The binder covers a mostly β-strand surface of a PPC domain-containing protein from Bacteroidota. Aromatic side chains and accessible backbone groups lie among lysines and a glutamate there, with a loop isoleucine and part of a helix at the margins.

Target sequence: MEFEQDNELIVIRLWKDEEILSSLTEFCNSHQIKAGWISGIGAAEKIIAGYYDFIRKEYVWKEFEGVHEIVPLTGNISQIGEKVFLHLHINFTDHDLSSYGGHLKSAIVNPTLEVIVCKLTRPLVRFYDIETGLYLLKLSNNNI

Starting design, a 64-residue minibinder with three helices: RPATEADLAAAFAEFAAQRGEDEARQVVRSVVSNLYGNMGDLITDADLVQPVYDVFRDILPADQ

In silico complex, binder last:
Amino acid sequence: MEFEQDNELIVIRLWKDEEILSSLTEFCNSHQIKAGWISGIGAAEKIIAGYYDFIRKEYVWKEFEGVHEIVPLTGNISQIGEKVFLHLHINFTDHDLSSYGGHLKSAIVNPTLEVIVCKLTRPLVRFYDIETGLYLLKLSNNNI
Amino acid sequence: RPATEADLAAAFAEFAAQRGEDEARQVVRSVVSNLYGNMGDLITDADLVQPVYDVFRDILPADQ
Repeated sequence: MEFEQDNELIVIRLWKDEEILSSLTEFCNSHQIKAGWISGIGAAEKIIAGYYDFIRKEYVWKEFEGVHEIVPLTGNISQIGEKVFLHLHINFTDHDLSSYGGHLKSAIVNPTLEVIVCKLTRPLVRFYDIETGLYLLKLSNNNI
Repeated sequence: RPATEADLAAAFAEFAAQRGEDEARQVVRSVVSNLYGNMGDLITDADLVQPVYDVFRDILPADQ
């Protein structure tokens, strides 16, 4: 990947064959990015996306064949304990412009992905909620 | 210090004794599903010991 920072914004371009989730997670770890927002557009193949089953408290995944347009990739950067946690959703289209989407598990960039990261200065942390079985954002309701 | 597999096994047993084994197994499954679903290839089975341990410790009642 390549990147360039302008104030609190970082523009990233992922190269062909880079995996989206792991590449962006490693970028955040390497640059001490503990909180922020992610938005991106591009194309990918071997997309694995899913949804959360509230009864089973598990994700259900589907793998999609072929190269798709990403319209968009979106999500946030937070922490579970000391580990960076990327919560990413993806919407993508095939050659017939049929649209699919869900929670992103994995996708391989082809030929490029263009990403903007908006950094926050304070860490965002998550906590495990036994009722939902999800790691939810822990927010303090501080003054605006 | 980091939690060991033995620490996790003890925390699981304590939670199961208070809330039942089915609920304890569901916590493990949901934590694992969340972490593998969101961290992909950056996480291994060994990396799951500490997060699962921490969840059990966080939701158990505080000592009196």

All structures and binding outcomes here are computed predictions, and none comes from an assay.

The binder's helix 2 makes most of the starting contacts, helped by the following loop and a few residues in helices 1 and 3. Swaps are always in the binder, and each mutant is built on and compared with the parent, meaning the best design so far.

Ser33Arg/Asn38Glu decreases predicted affinity. In the parent's helix 2, Ser33 lies against target Glu58 and hydrogen-bonds to the backbone of target Tyr59, while Asn38 rests on target Phe85 and hydrogen-bonds to target His103. The mutant cannot be placed reliably, so it is only an inference that longer, charged side chains fit these sites badly.

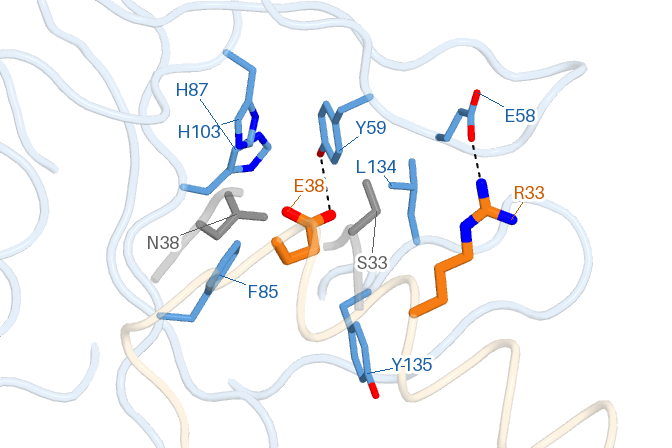
Ser33Arg/Asn38Glu near target Glu58, Tyr59, Phe85 and His103, with old side chains in gray, new ones in orange and target residues in blue. Each close-up shows one of several predicted models, with close polar atoms joined by dashes; the text follows the consensus of the predictions, so the two can differ.

Arg29Lys/Asn38Ala is a poorer predicted binder, and its position on the target is uncertain. The parent's Arg29, in helix 2, forms a salt bridge with target Glu58. Lysine keeps the charge but has less reach, and alanine cannot replace Asn38's side-chain hydrogen bond to target His103. Either could contribute.

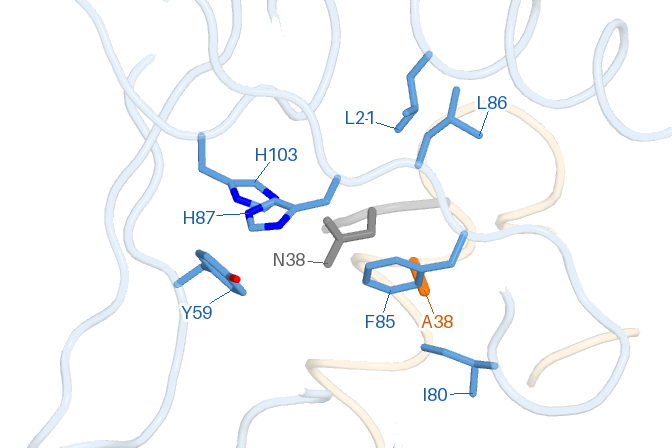
Asn38Ala, laid onto the parent's pose, with target Phe85, Leu86 and His103.

Ile43Val/Pro51Thr gives a large predicted gain and becomes the parent. The swapped residues' own contacts don't explain it: loop position 43 has no lasting target contact, and position 51 in helix 3 only grazes target Tyr135, both before and after. Elsewhere, the backbone of binder Gly37 gains a hydrogen bond to target His103, and binder Asp47 gains a salt bridge to target Lys83. Removing a helical proline or trimming the loop residue may let the binder settle differently.

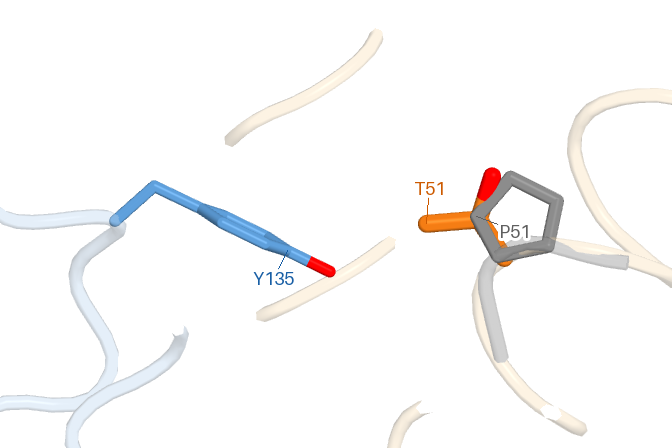
Pro51Thr beside target Tyr135.

With Val27Ile/Leu42Asn, predicted affinity is about unchanged, so the parent stays. Val27 in helix 2 sits against target Tyr128 and Ile130, which isoleucine here only brushes. In the binder's loop, Leu42 covers target Ser22, Thr25 and Glu26, while asparagine keeps only Thr25. A new contact between binder Met39 and target Ile80 may offset the lost packing.

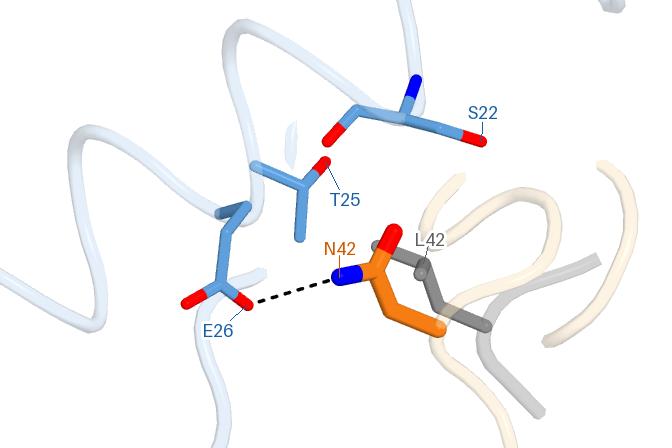
Leu42Asn with target Ser22, Thr25 and Glu26.

Arg29Tyr/Asn38Leu brings a large predicted loss, with no dependable model of the complex. This parent's Arg29 only skims target Arg56 and Glu58, but its Asn38 still lies on target Phe85 and bonds to target His103. Leucine is about the size of asparagine and lacks its amide, so polarity may matter here, although the tyrosine could share the blame.

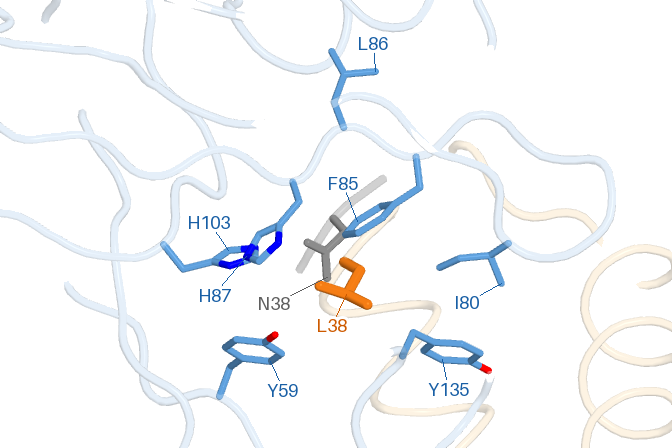
Asn38Leu among target Phe85, Leu86, His87 and His103.

Val27Ile/Tyr36Glu increases predicted affinity, and both swaps carry forward. Tyr36 in helix 2 hardly reaches target Lys105, whereas glutamate lies against it and forms a salt bridge. Binder position 27 keeps target Ile130 but loses target Tyr128. Elsewhere, binder Arg29 regains its bridge to target Glu58 and binder Met39 meets target Ile80, while binder Val31 and Ile59 lose target Tyr135 and Tyr128, respectively. The new charge pair is a plausible cause, though no mutant tests it alone.

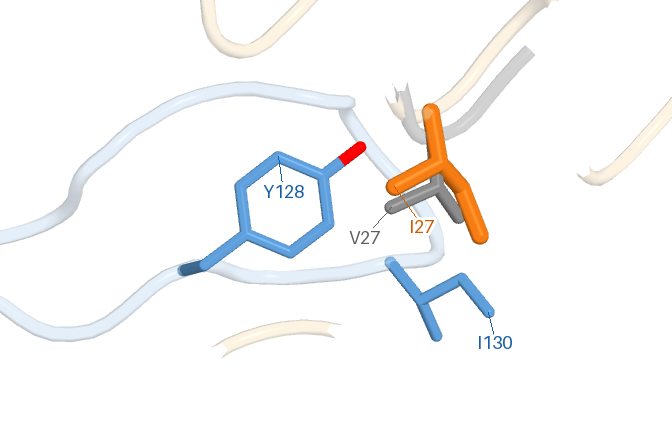
Val27Ile next to target Tyr128 and Ile130.

Met39Phe/Ile59Gly is a much poorer predicted binder. The parent's loop residue Met39 nestles among target Ile80, Lys83 and Phe85, and its Ile59 in helix 3 lightly touches target Ile130. The new contacts are uncertain. A rigid ring may not fit where flexible methionine does, and glycine may destabilize the helix.

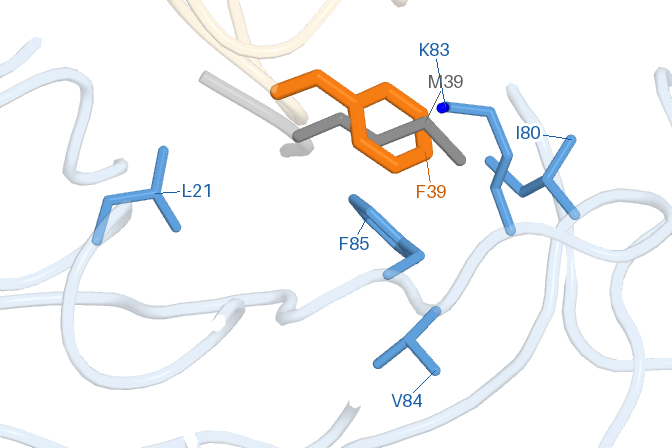
Met39Phe with target Ile80, Lys83 and Phe85.

For Asn34Arg/Glu36Gln, predicted affinity decreases sharply, and no clear binding mode emerges. Asn34 in the parent's helix 2 hydrogen-bonds to the backbone of target Gly133 and Tyr135 and lies against target Leu134 and Tyr135. Arginine is probably too long to copy that geometry, and glutamine lacks the charge that pairs with target Lys105.

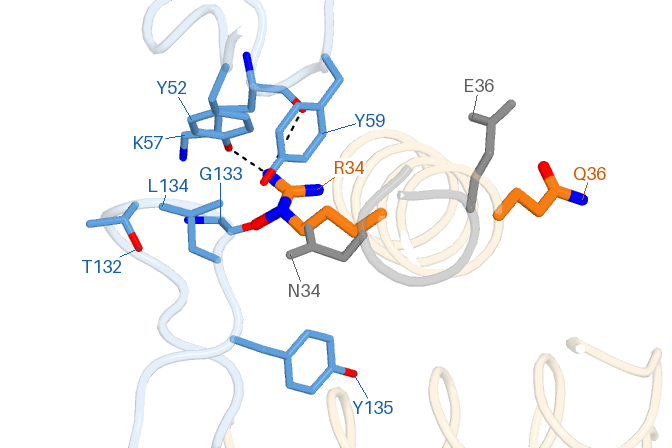
Asn34Arg/Glu36Gln, with target Gly133, Leu134 and Tyr135 among the residues drawn.

Ile27Tyr/Leu42Met produces a predicted loss. Both side chains actually touch more of the target: tyrosine adds target Tyr128 to Ile130, and methionine adds target Glu26 to Thr25. Meanwhile, binder Gln26 and Ser30 trade packing for hydrogen bonds to the target backbone, and binder Val31 loses target Tyr128. The bulky ring may nudge helix 2 out of its preferred position.

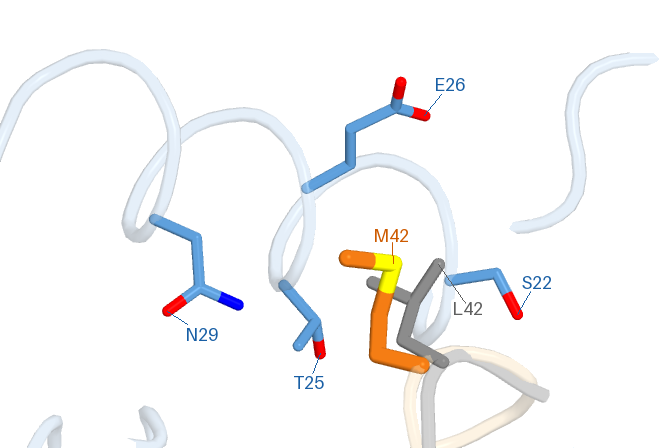
Leu42Met alongside target Ser22, Thr25, Glu26 and Asn29.

Ile27Leu/Ser30Val decreases predicted affinity greatly. In the parent's helix 2, Ile27 contacts target Ile130, and Ser30 tucks against target Lys57 and Gly133 while hydrogen-bonding to target Tyr128. No trustworthy placement is found for the mutant. Valine has no hydroxyl and may crowd the site, while leucine's different branching could add to the cost.

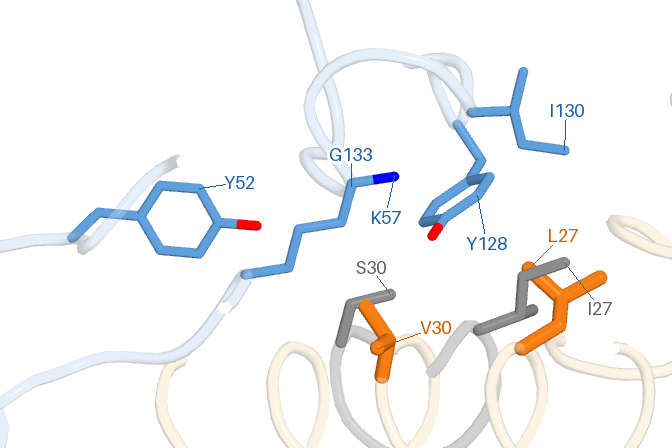
Ile27Leu/Ser30Val with target Lys57, Tyr128, Ile130 and Gly133.

Leu35Ile/Asp47Ala leaves predicted affinity essentially level and is not kept. Position 35 in helix 2 gives up a faint contact with target Ile80, and position 47 in helix 3 goes from a salt bridge with target Lys83 to a glancing touch. Binder Phe15 picks up target Ile130 as some other contacts drop away. The bridge appears dispensable, perhaps because water competes well for both charges.

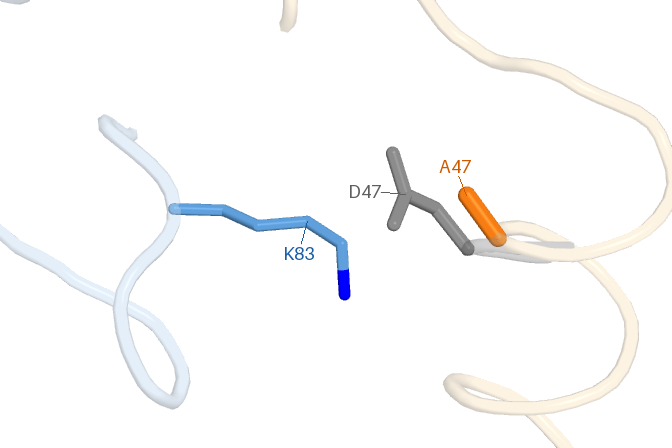
Asp47Ala beside target Lys83.

Ser33Asp/Glu36Gln causes a large predicted loss. Neither new residue keeps hold of the target, so the contact with target Glu58, the bond to target Tyr59 and the bridge to target Lys105 all go. Binder Arg29 also lets go of target Glu58. Aspartate is plausibly repelled by that glutamate, and new contacts from binder Ser30 and Leu42 do not compensate.

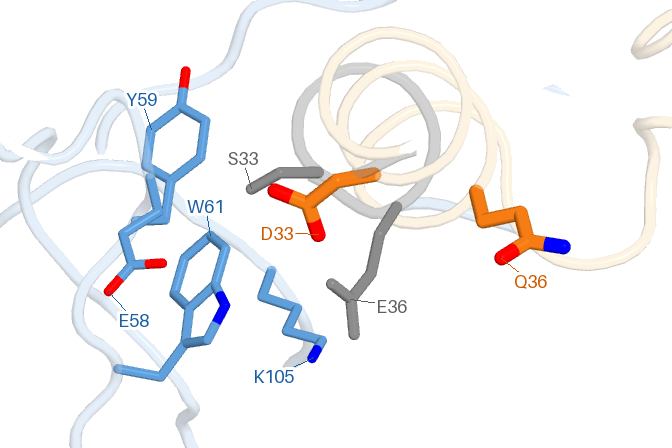
Ser33Asp/Glu36Gln with target Glu58, Tyr59, Trp61 and Lys105.

Glu36Gln/Asn38Gln is a far poorer predicted binder, whose contacts cannot be assigned with confidence. The parent's Asn38 makes a backbone-to-backbone hydrogen bond with target Leu86, besides engaging target Phe85 and His103. An extra methylene could put the amide out of register, while position 36 again loses the charge facing target Lys105.

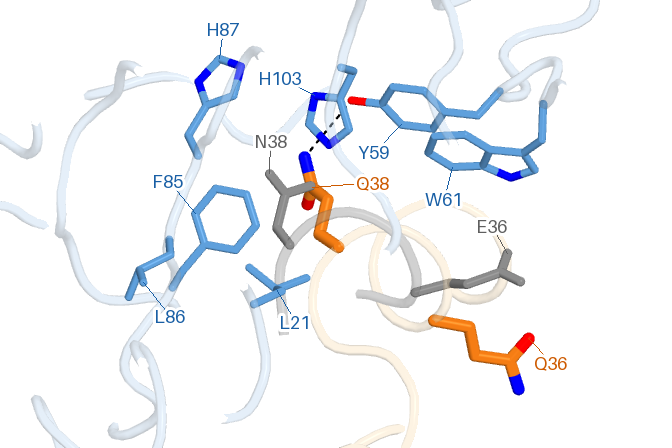
Glu36Gln/Asn38Gln near target Trp61, Phe85, Leu86 and His103.

Met39Arg/Leu42Val yields a predicted gain and takes over as the parent. The local contacts don't account for it. Arginine loses methionine's contacts with target Ile80 and Phe85 and stays against target Lys83 despite their like charges, and valine loses leucine's contact with target Thr25. The benefit may be indirect, since binder Asp41 now meets target Thr25 and binder Phe15 meets target Ile130.

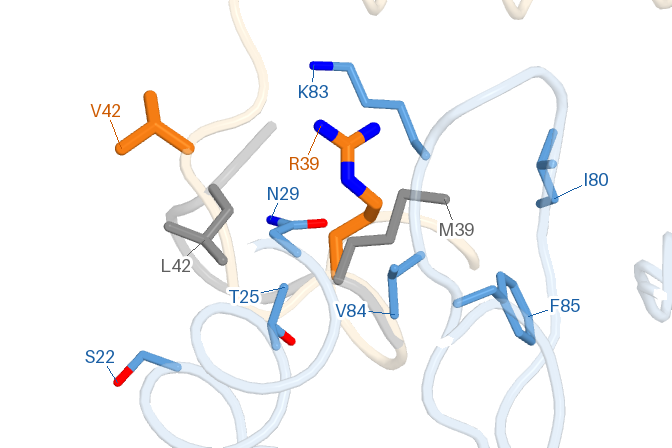
Met39Arg/Leu42Val with target Thr25, Ile80, Lys83 and Phe85.

With Glu36Tyr/Thr51Val, predicted affinity decreases steeply. Binder Tyr36 makes a backbone hydrogen bond to target Lys105 in place of the salt bridge. Binder Thr51 only grazes target Tyr135, whereas valine leans on target Lys83, as binder Asp47 now does. The lost charge pair is the likelier cause, but the valine cannot be ruled out.

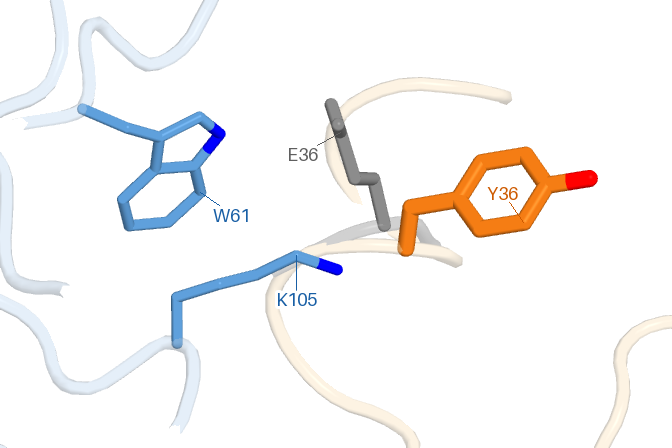
Glu36Tyr beside target Trp61 and Lys105.

Glu23Asp/Arg39Tyr shows a large predicted loss. Shortening position 23 in helix 2 removes a marginal contact with target Ile130. Tyrosine spreads over target Lys83, Val84 and Phe85, where arginine meets only Lys83, yet binder Asp41 loses target Thr25. As with phenylalanine, a ring here may distort the binder's loop.

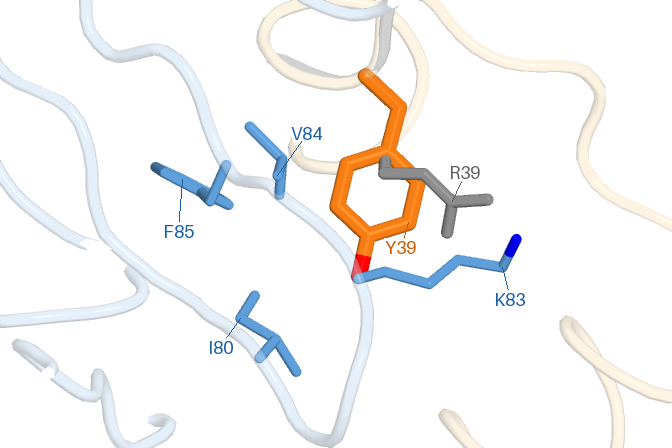
Arg39Tyr with target Ile80, Lys83, Val84 and Phe85.

Arg29Trp/Glu36Gln makes a much poorer predicted binder. Tryptophan offers target Glu58 a hydrogen bond instead of a salt bridge, and glutamine merely brushes target Leu21 and Lys105. Binder Ser30 and Ser33 also lose packing against target Lys57 and Glu58. Giving up both charge pairs probably outweighs binder Val31's regained contact with target Tyr135.

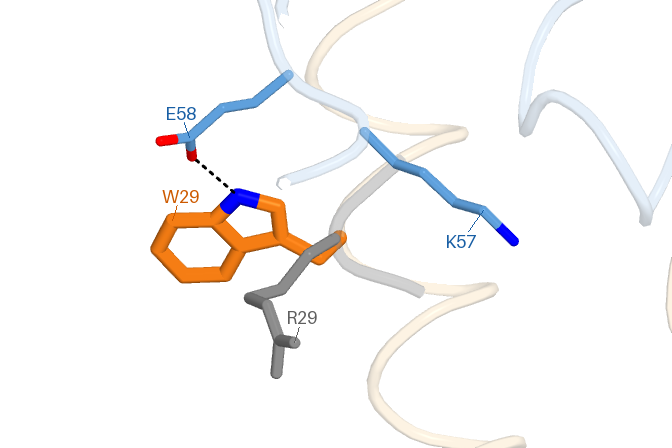
Arg29Trp next to target Lys57 and Glu58.

Ser33Asn/Glu36Gln decreases predicted affinity by a wide margin. Asparagine preserves serine's contacts with target Glu58 and Tyr59, but glutamine scarcely touches target Lys105, which points toward the missing salt bridge. Asparagine's bulk may matter too, since binder Ser30 loses target Lys57 and Gly133, and binder Ile59 loses target Ile130.

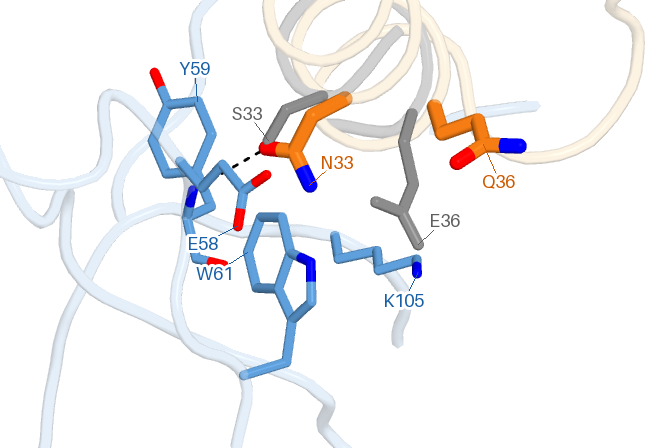
Ser33Asn/Glu36Gln with target Glu58, Tyr59, Trp61 and Lys105.

The best design overall carries Val27Ile/Tyr36Glu/Met39Arg/Leu42Val/Ile43Val/Pro51Thr. It is a far better predicted binder than the start, and its interface is modelled with confidence.

Final sequence: RPATEADLAAAFAEFAAQRGEDEARQIVRSVVSNLEGNRGDVVTDADLVQTVYDVFRDILPADQ

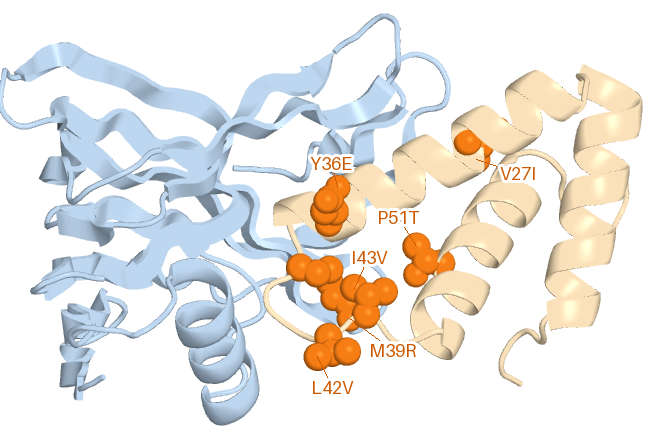
The whole final complex, with the target in pale blue, the binder in pale orange and side chains that differ from the start as orange spheres.

Against this target, the predictions favor a binder whose helix 2 presents compact, neutral hydrogen-bonding side chains. These are Ser30 for target Tyr128, Ser33 for the backbone of target Tyr59, Asn34 for the backbone of target Gly133 and Tyr135, and Asn38 for target His103. They also favor complementary charges, with binder Glu36 facing target Lys105 and binder Arg29 facing target Glu58. Every mutant that replaces one of these residues is a predicted loss, although swaps always come in pairs, so individual contributions remain inferred.

Around target Tyr128 and Ile130, the favored design supplies hydrophobic cover from binder Phe15, Ile27, Val31, Val55 and Ile59, and valine also seems to serve at position 27. Binder Val43 and Thr51 are favored as a pair despite making little contact, while binder positions 35, 42 and 47 look more forgiving. The predictions argue against bulk or charge at the binder's small polar positions, a neutral residue at 36, aromatic rings at 27, 29 or 39, and glycine at 59.